# Fitting a Minibinder to the Sheet of Ribosomal Protein bS6

An exposed β-sheet poses a mixed chemical problem: a binder must cover its nonpolar side chains while accommodating the charges and free backbone groups around them. The site studied here, on the small ribosomal subunit protein bS6 from Clostridia, combined such a surface with an adjoining loop. All structures and binding outcomes below came from computational prediction, not experiment.

Target sequence: MNKYELAMILSPVLDEEGRVEEVAKIQATLERFGAKIEKVDDWGKRKLAYEIKKVNEGFYSFTAFEAPADAPAEIESRMRIMENVLRYLIIRKEA

Starting binder, 88 residues: MSREEIKKYIREFIELLEKGDEEELKKFYKKLKEEFSKYDAKEFYDPNPKSIDNVPLVILLFLAGAQDKEERERFLKYLREVLEKEEQ

Co-folded model of the target and the binder:
Amino acid sequence: MNKYELAMILSPVLDEEGRVEEVAKIQATLERFGAKIEKVDDWGKRKLAYEIKKVNEGFYSFTAFEAPADAPAEIESRMRIMENVLRYLIIRKEA
Amino acid sequence: MSREEIKKYIREFIELLEKGDEEELKKFYKKLKEEFSKYDAKEFYDPNPKSIDNVPLVILLFLAGAQDKEERERFLKYLREVLEKEEQ
């Protein structure tokens, strides 16, 4: 088990209920690949550094988790095709 | 990460992105991700989107996704603006 952090930006077109549902879907995806979620920081809607996919805002979320070494690639492959995920990044953390 | 280290990454990244060297961009992405293993990514967030403190996180998020030529041009403009502000 390695420690990871997921940073992500979700589409600003999501309402509050849609955002909560999208985060829950992503958490279920993490757990499907063996992740143990330690902490979730949902920061709400923020201005983007630059325009992405014709929007200038997005929902920032940060998730600390532990998972097997092969989990990040599987998680990334699933997140890559999620329409409401503007950006995602998984970083392995030093122990 | 110090501001001087961030400026170094920005200058290196601008050069690589202007060249469009996809293999060097991939190597840069791996290098910066390895540096981030020492930090929580959320430590590089500032509510002012033009703050240099955002830049390492924003570069990684940019590189992790697909980008077209227009998005790359917008990102270069953003990075140059951040550097200009820091040099004033």

Initially, binder helix 2 lay against target Leu89, Ile91 and Lys93, and the following loop covered target Trp43 and Phe62. Helix 3 crossed the sheet, while helix 4 met the target loop at Ala49 and Tyr50. Each variant was made from, and compared with, the best design so far, called the working design.

## Variant 1

The combination K42A, Y45L, L61M and G65T ranked higher and became the working design. In helix 3, Met61 kept leucine's contacts with target Ile9, Arg87 and Leu89 and reached Ala7 and Met8, although Tyr88 packing and a backbone hydrogen bond to Arg87 disappeared. Binder Thr65 packed against target Arg87, which glycine had only grazed. Binder Ala42 gave up lysine's salt bridge to target Asp41 but escaped the like charge of Lys39, and binder Leu45 exchanged target Arg46 for Phe62. Broader nonpolar coverage may explain the gain.

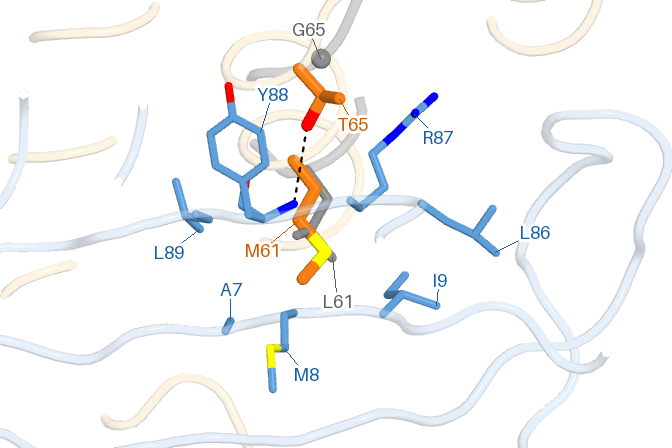
L61M and G65T, with old side chains in gray, new ones in orange, and target residues including Ala7, Ile9 and Arg87 in blue. Throughout, dashed lines are the polar contacts of just the one model drawn; the description keeps to bonds found in a majority of the models.

## Variant 2

S37L, K50F, L57F and R74Y were strongly disfavored by the calculation. Binder Leu37 and Tyr74 replaced hydrogen bonds, to target Lys93 and the Glu51 backbone respectively, with packing. Binder Phe57 shifted from target Phe62 to Ala7 and Leu89, while Phe50 remained peripheral. The added bulk apparently compensated poorly for what was lost.

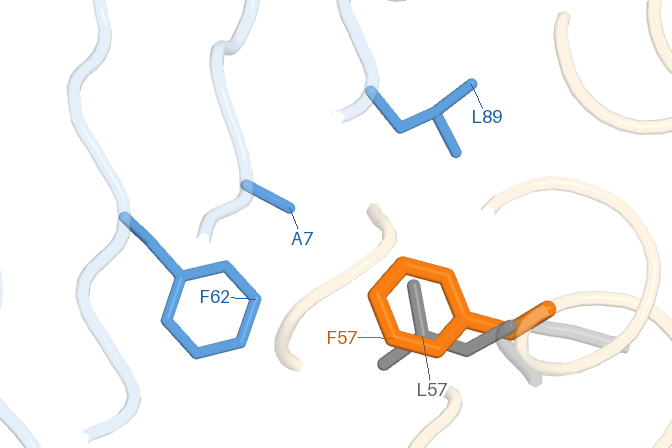
L57F beside target Ala7, Phe62 and Leu89.

## Variant 3

With P49E and F75Y, the design ranked far worse. Binder Glu49 gained a salt bridge to target Lys47, and binder Tyr75 still lay against target Tyr50, so the contacts did not explain the decline. Losing proline's rigidity was one possible cost.

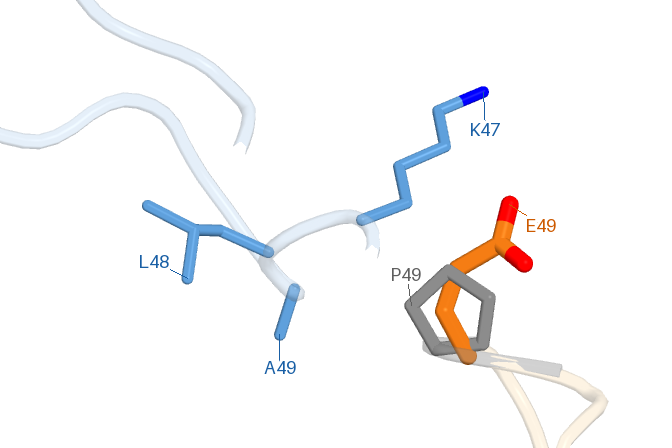
P49E beside target Lys47, Leu48 and Ala49.

## Variant 4

L60D, A64V, F75S and Y78A ranked far lower, and no reliable binding arrangement emerged. Binder Leu60 and Ala64 had covered target Leu89, where a carboxylate would probably be costly to bury. The helix 4 mutations also removed the rings resting on target Tyr50 and Ala49.

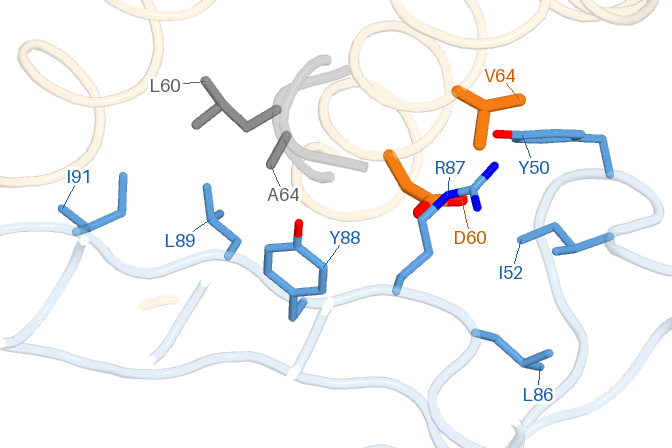
L60D and A64V, overlaid on the working design's pose, near target Tyr88 and Leu89.

## Variant 5

The set K33F, S37W, P49Y and M61K was markedly inferior by the score, and its placement was uncertain. Lysine introduced charge where binder Met61 had covered target Ala7, Ile9 and Leu89. The three new rings may also have crowded positions facing target Ile91, Lys93 and Lys47.

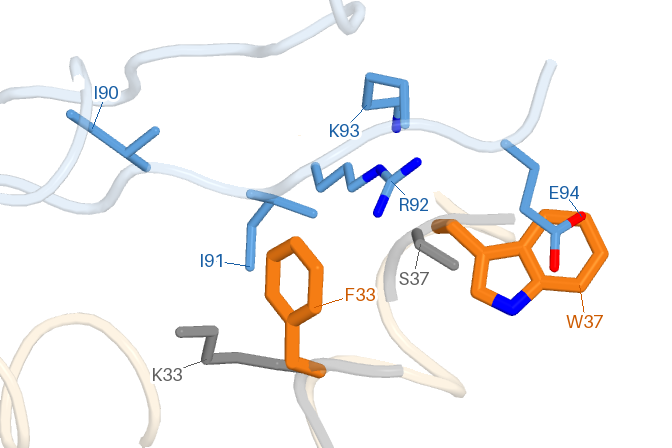
S37W and K33F, overlaid on the working design's pose, near target Ile91 and Lys93.

## Variant 6

I10T, A41L, Y78R and L79A together ranked lower. Binder Leu41 retained alanine's backbone hydrogen bond to target Glu5 and extended its packing to Glu5, Leu89 and Ile91. Binder Arg78 traded tyrosine's packing on target Ala49 for a hydrogen bond to its backbone. Binder Ile10 and Leu79 had made no persistent target contacts, so replacing them may instead have weakened the binder's own fold.

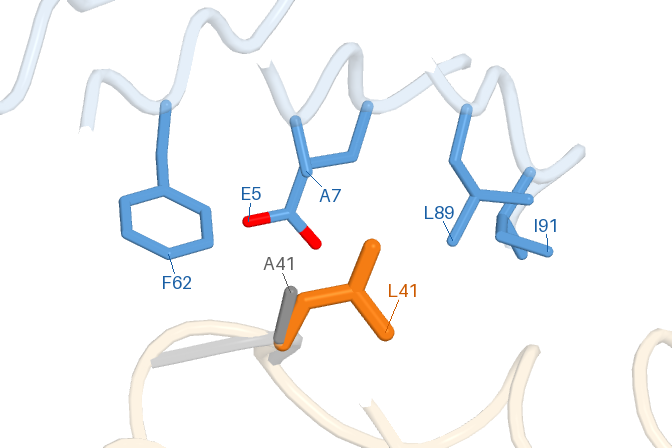
A41L among target Glu5, Phe62, Leu89 and Ile91.

## Variant 7

A42L, L57K, L60F and E71Q were computed to be highly unfavorable, leaving no dependable model of the complex. Lysine put charge where binder Leu57 had met target Phe62, and glutamine could not preserve binder Glu71's salt bridge to target Arg87. The other mutations enlarged side chains facing target Trp43 and Leu89. No single cause could be assigned.

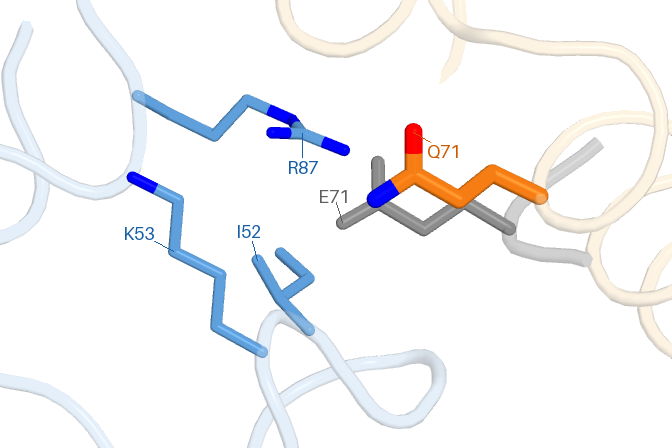
E71Q, overlaid on the working design's pose, near target Ile52, Lys53 and Arg87.

## Variant 8

The variant carrying D46Y, M61E, F62V and A64M ranked much worse and could not be placed with confidence. Binder Asp46 and Phe62 had made only glancing contacts, whereas Met61 and Ala64 sat directly on the sheet. Burying glutamate at position 61, or crowding target Leu89 from position 64, could have disrupted that fit.

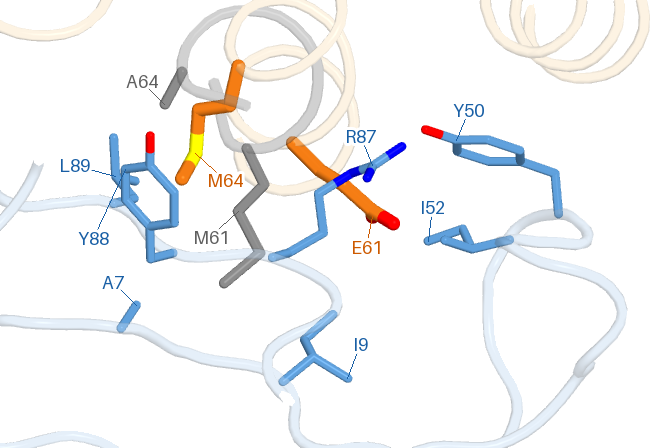
M61E and A64M, overlaid on the working design's pose, near target Ile9, Arg87 and Leu89.

## Variant 9

K33S and A66P were favored by the calculation, and both were carried forward. In the loop after helix 3, binder Ala66 had only brushed target Arg87, but proline packed against target Arg80 and Tyr88 and may have stiffened the turn. Binder Ser33 largely surrendered lysine's contact with target Ile91. Nearby, binder Tyr29 packed on target Leu89, and binder Thr65 on target Tyr88.

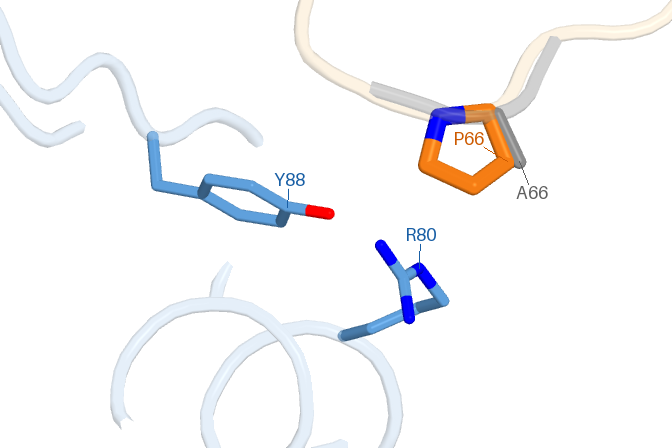
A66P beside target Arg80 and Tyr88.

## Variant 10

The pair L60G and Q67M ranked far lower. Glycine nearly abolished the contact between binder position 60 and target Leu89, and it also tends to destabilize helices. Binder position 67 made little contact before or after, so the missing leucine was the likelier cause.

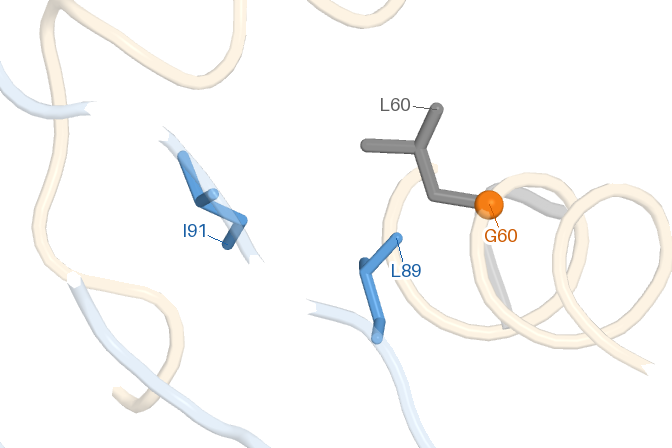
L60G opposite target Leu89 and Ile91.

## Variant 11

D40S, L57W, F62Y and Y78F proved inferior by the score. Binder Ser40 replaced a like-charge encounter with target Glu5 by a hydrogen bond, and binder Phe78 added contact with target Tyr50, while binder Tyr62 stayed peripheral. However, binder Trp57 left target Phe62 for Leu89 and Ile91, and binder Phe36 lost its packing on Ile91. The large indole may have disturbed neighboring packing.

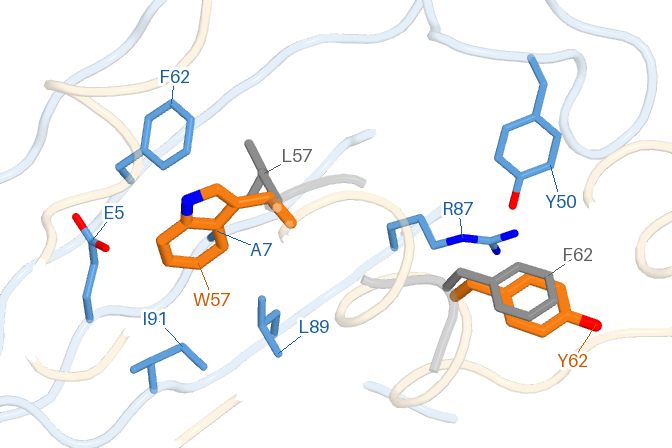
L57W and F62Y, with target Tyr50, Phe62, Leu89 and Ile91.

## Variant 12

The calculation strongly disfavored Y39E, D46E, L57Y and L60W. Binder Glu39 kept the backbone hydrogen bond to target Lys93, and binder Glu46 reached target Trp43. In helix 3, Tyr57 lost steady contact altogether. Binder Trp60 spread over target Leu89 and Ile91 while binder Tyr29 and Phe36 lost those partners, suggesting that it had displaced them.

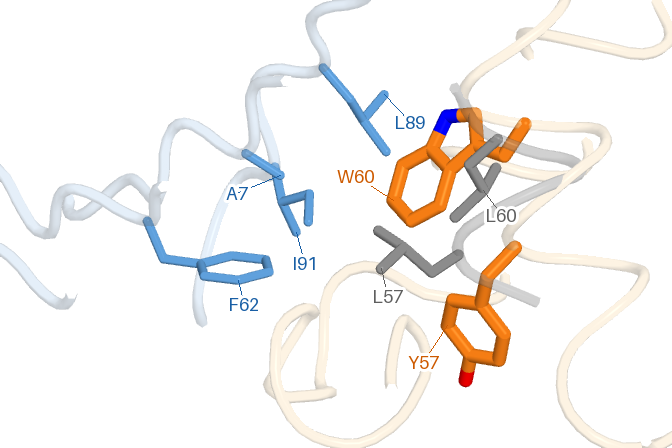
L60W and L57Y near target Phe62, Leu89 and Ile91.

## Variant 13

F36Y, D40I, L60H and Y78R ranked far worse and gave no trustworthy binding geometry. Removing the binder's negative charge near target Glu5 did not rescue the set. Binder His60 and Tyr36 would have brought polar groups toward target Leu89 and Ile91, a plausible penalty, while Arg78 replaced the ring on target Ala49.

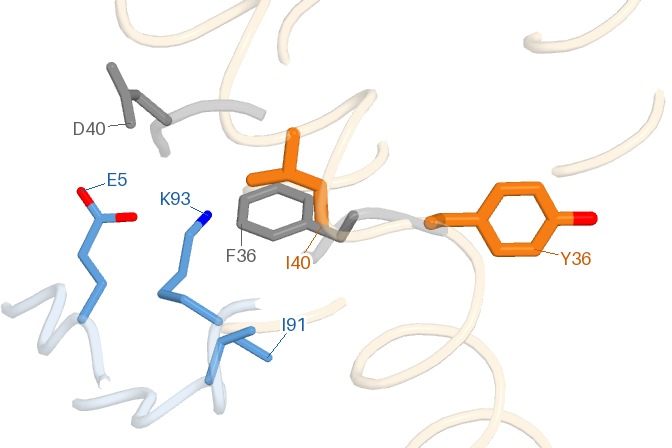
D40I and F36Y, overlaid on the working design's pose, near target Glu5, Ile91 and Lys93.

## Variant 14

D40Y with Y78W was computed to be unfavorable. Binder Tyr40 removed the like charge near target Glu5 but made little contact. Binder Trp78 hydrogen-bonded to the target Ala49 backbone and added packing on Tyr50, while binder Val58 lost contact with Ala49. The contacts offered no clear explanation.

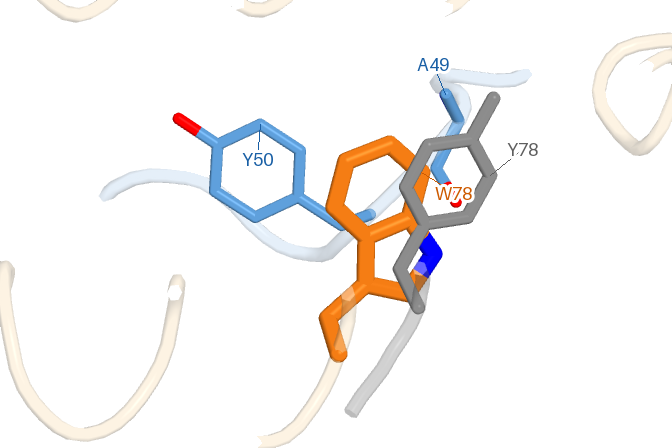
Y78W beside target Ala49 and Tyr50.

## Variant 15

F36M, A41L, F75M and Y78H were superior by the score and entered the working design. Binder Leu41 added packing on target Glu5 and Ile91, perhaps compensating for binder Met36, which only skimmed Ile91. Binder His78 both packed on target Ala49 and hydrogen-bonded to its backbone, with less bulk than tryptophan. Binder Met75 maintained contact with target Tyr50, now joined by binder Arg74. Since A41L had also appeared in a lower-ranked variant, the credit belonged to the combination.

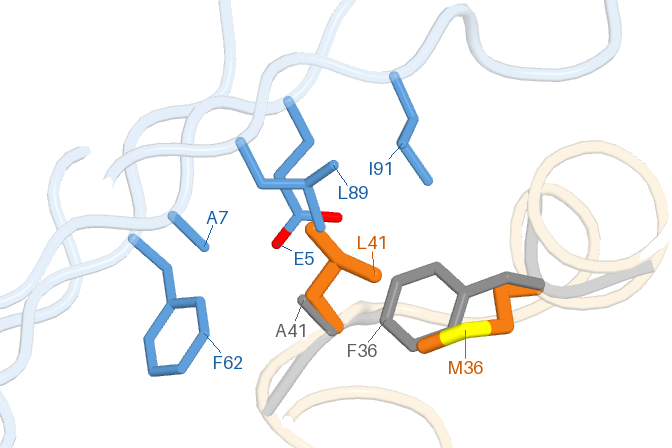
A41L and F36M near target Glu5, Phe62 and Ile91.

## Variant 16

S33G, A64D, E71A and M75V left the ranking essentially unchanged and were not retained. Binder Ala71 lost glutamate's salt bridge to target Arg87 and its bond to the Lys53 backbone, but packed on Tyr50, as did binder Val75. Binder Asp68 took over the salt bridge, possibly offsetting the loss. Binder Asp64 moved from target Leu89 to Tyr88, near the like charge of Glu76, and binder Gly33 remained marginal.

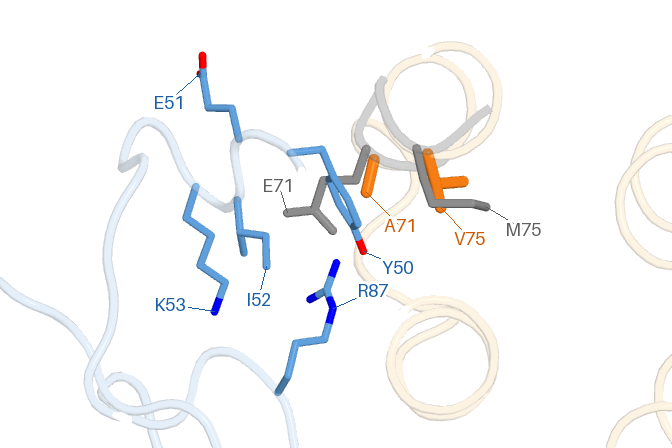
E71A and M75V near target Tyr50, Lys53 and Arg87.

## Variant 17

Y39E and E71W ranked much lower, with the binder's position unresolved. Binder residue 39 had bonded to target Lys93 through its backbone, although its ring might have supported the fold. Because alanine had been tolerated at binder position 71, tryptophan's bulk near target Ile52 and Arg87 seemed a likelier problem than the lost charge alone.

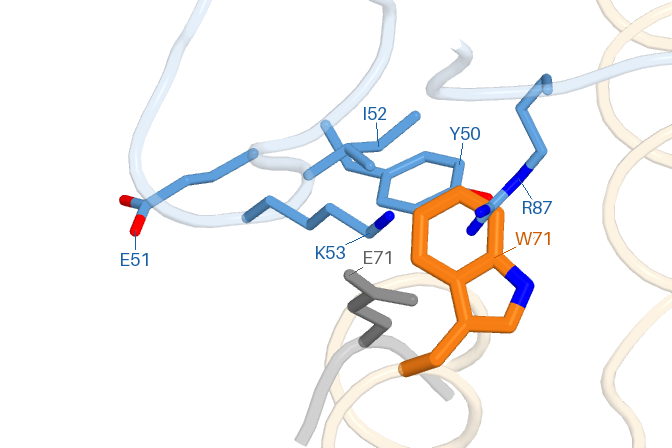
E71W, overlaid on the working design's pose, near target Ile52, Lys53 and Arg87.

## Variant 18

S37A, K38Q, L60K and E71R were heavily disfavored, and no convincing complex was predicted. Binder Ser37 and Lys38 had contributed little contact. Binder Lys60 would have placed charge against target Leu89, and binder Arg71 could have turned attraction to target Arg87 into repulsion.

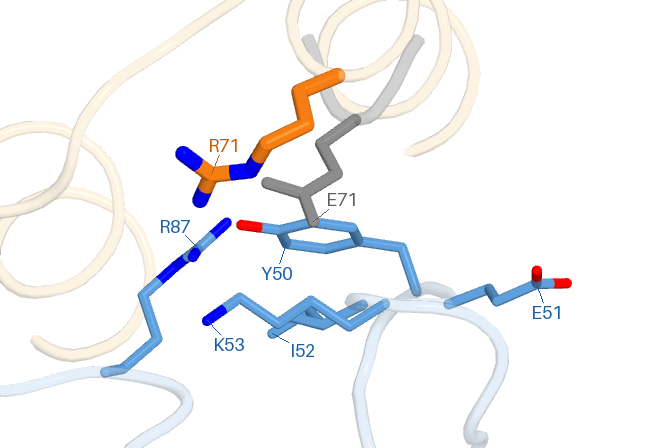
E71R, overlaid on the working design's pose, near target Ile52, Lys53 and Arg87.

## The resulting design

Variant 15 was the best overall, ranking far above the start with a confidently predicted interface. It carried K33S, F36M, A41L, K42A, Y45L, L61M, G65T, A66P, F75M and Y78H.

Final sequence: MSREEIKKYIREFIELLEKGDEEELKKFYKKLSEEMSKYDLAEFLDPNPKSIDNVPLVILMFLATPQDKEERERMLKHLREVLEKEEQ

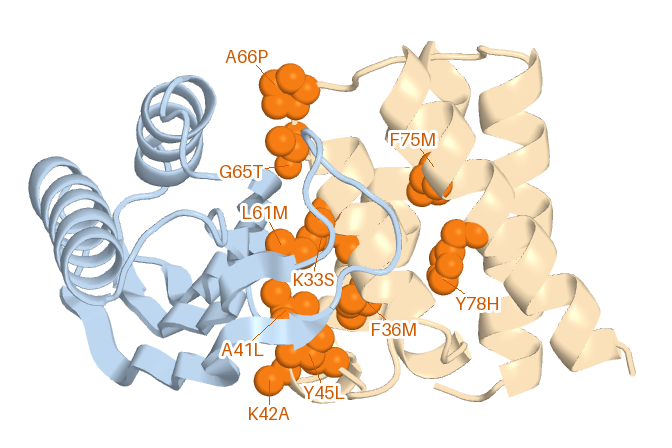
The final complex, with the target in pale blue, the binder in pale orange, and side chains that differ from the start as orange spheres.

## What the target asks of a binder

Because mutations were tested in groups, individual preferences remained inferences. On the sheet, the predictions favored medium-sized nonpolar binder side chains: Leu57 against target Phe62, Leu60 against Leu89, and Met61 across Ala7, Ile9 and Leu89. Binder Leu41, Ala42 and Leu45 extended this coverage around target Phe62 and Trp43, while binder Thr65 and Pro66 fitted against target Tyr88.

At the target loop, the favored arrangement combined packing with backbone hydrogen bonds. Binder Met75 covered target Tyr50, and binder His78 and Arg74 bonded to target Ala49 and Glu51. An acidic partner for target Arg87, binder Glu71, was retained, although Asp68 appeared able to substitute.

The predictions argued against charge at binder positions 57, 60 and 61, aromatic rings at 57 and 60, glycine at 60, and bulky or positive residues at 71. Every variant that replaced binder Leu57 or Leu60 ranked lower, and added salt bridges or larger rings did not reliably improve predicted binding.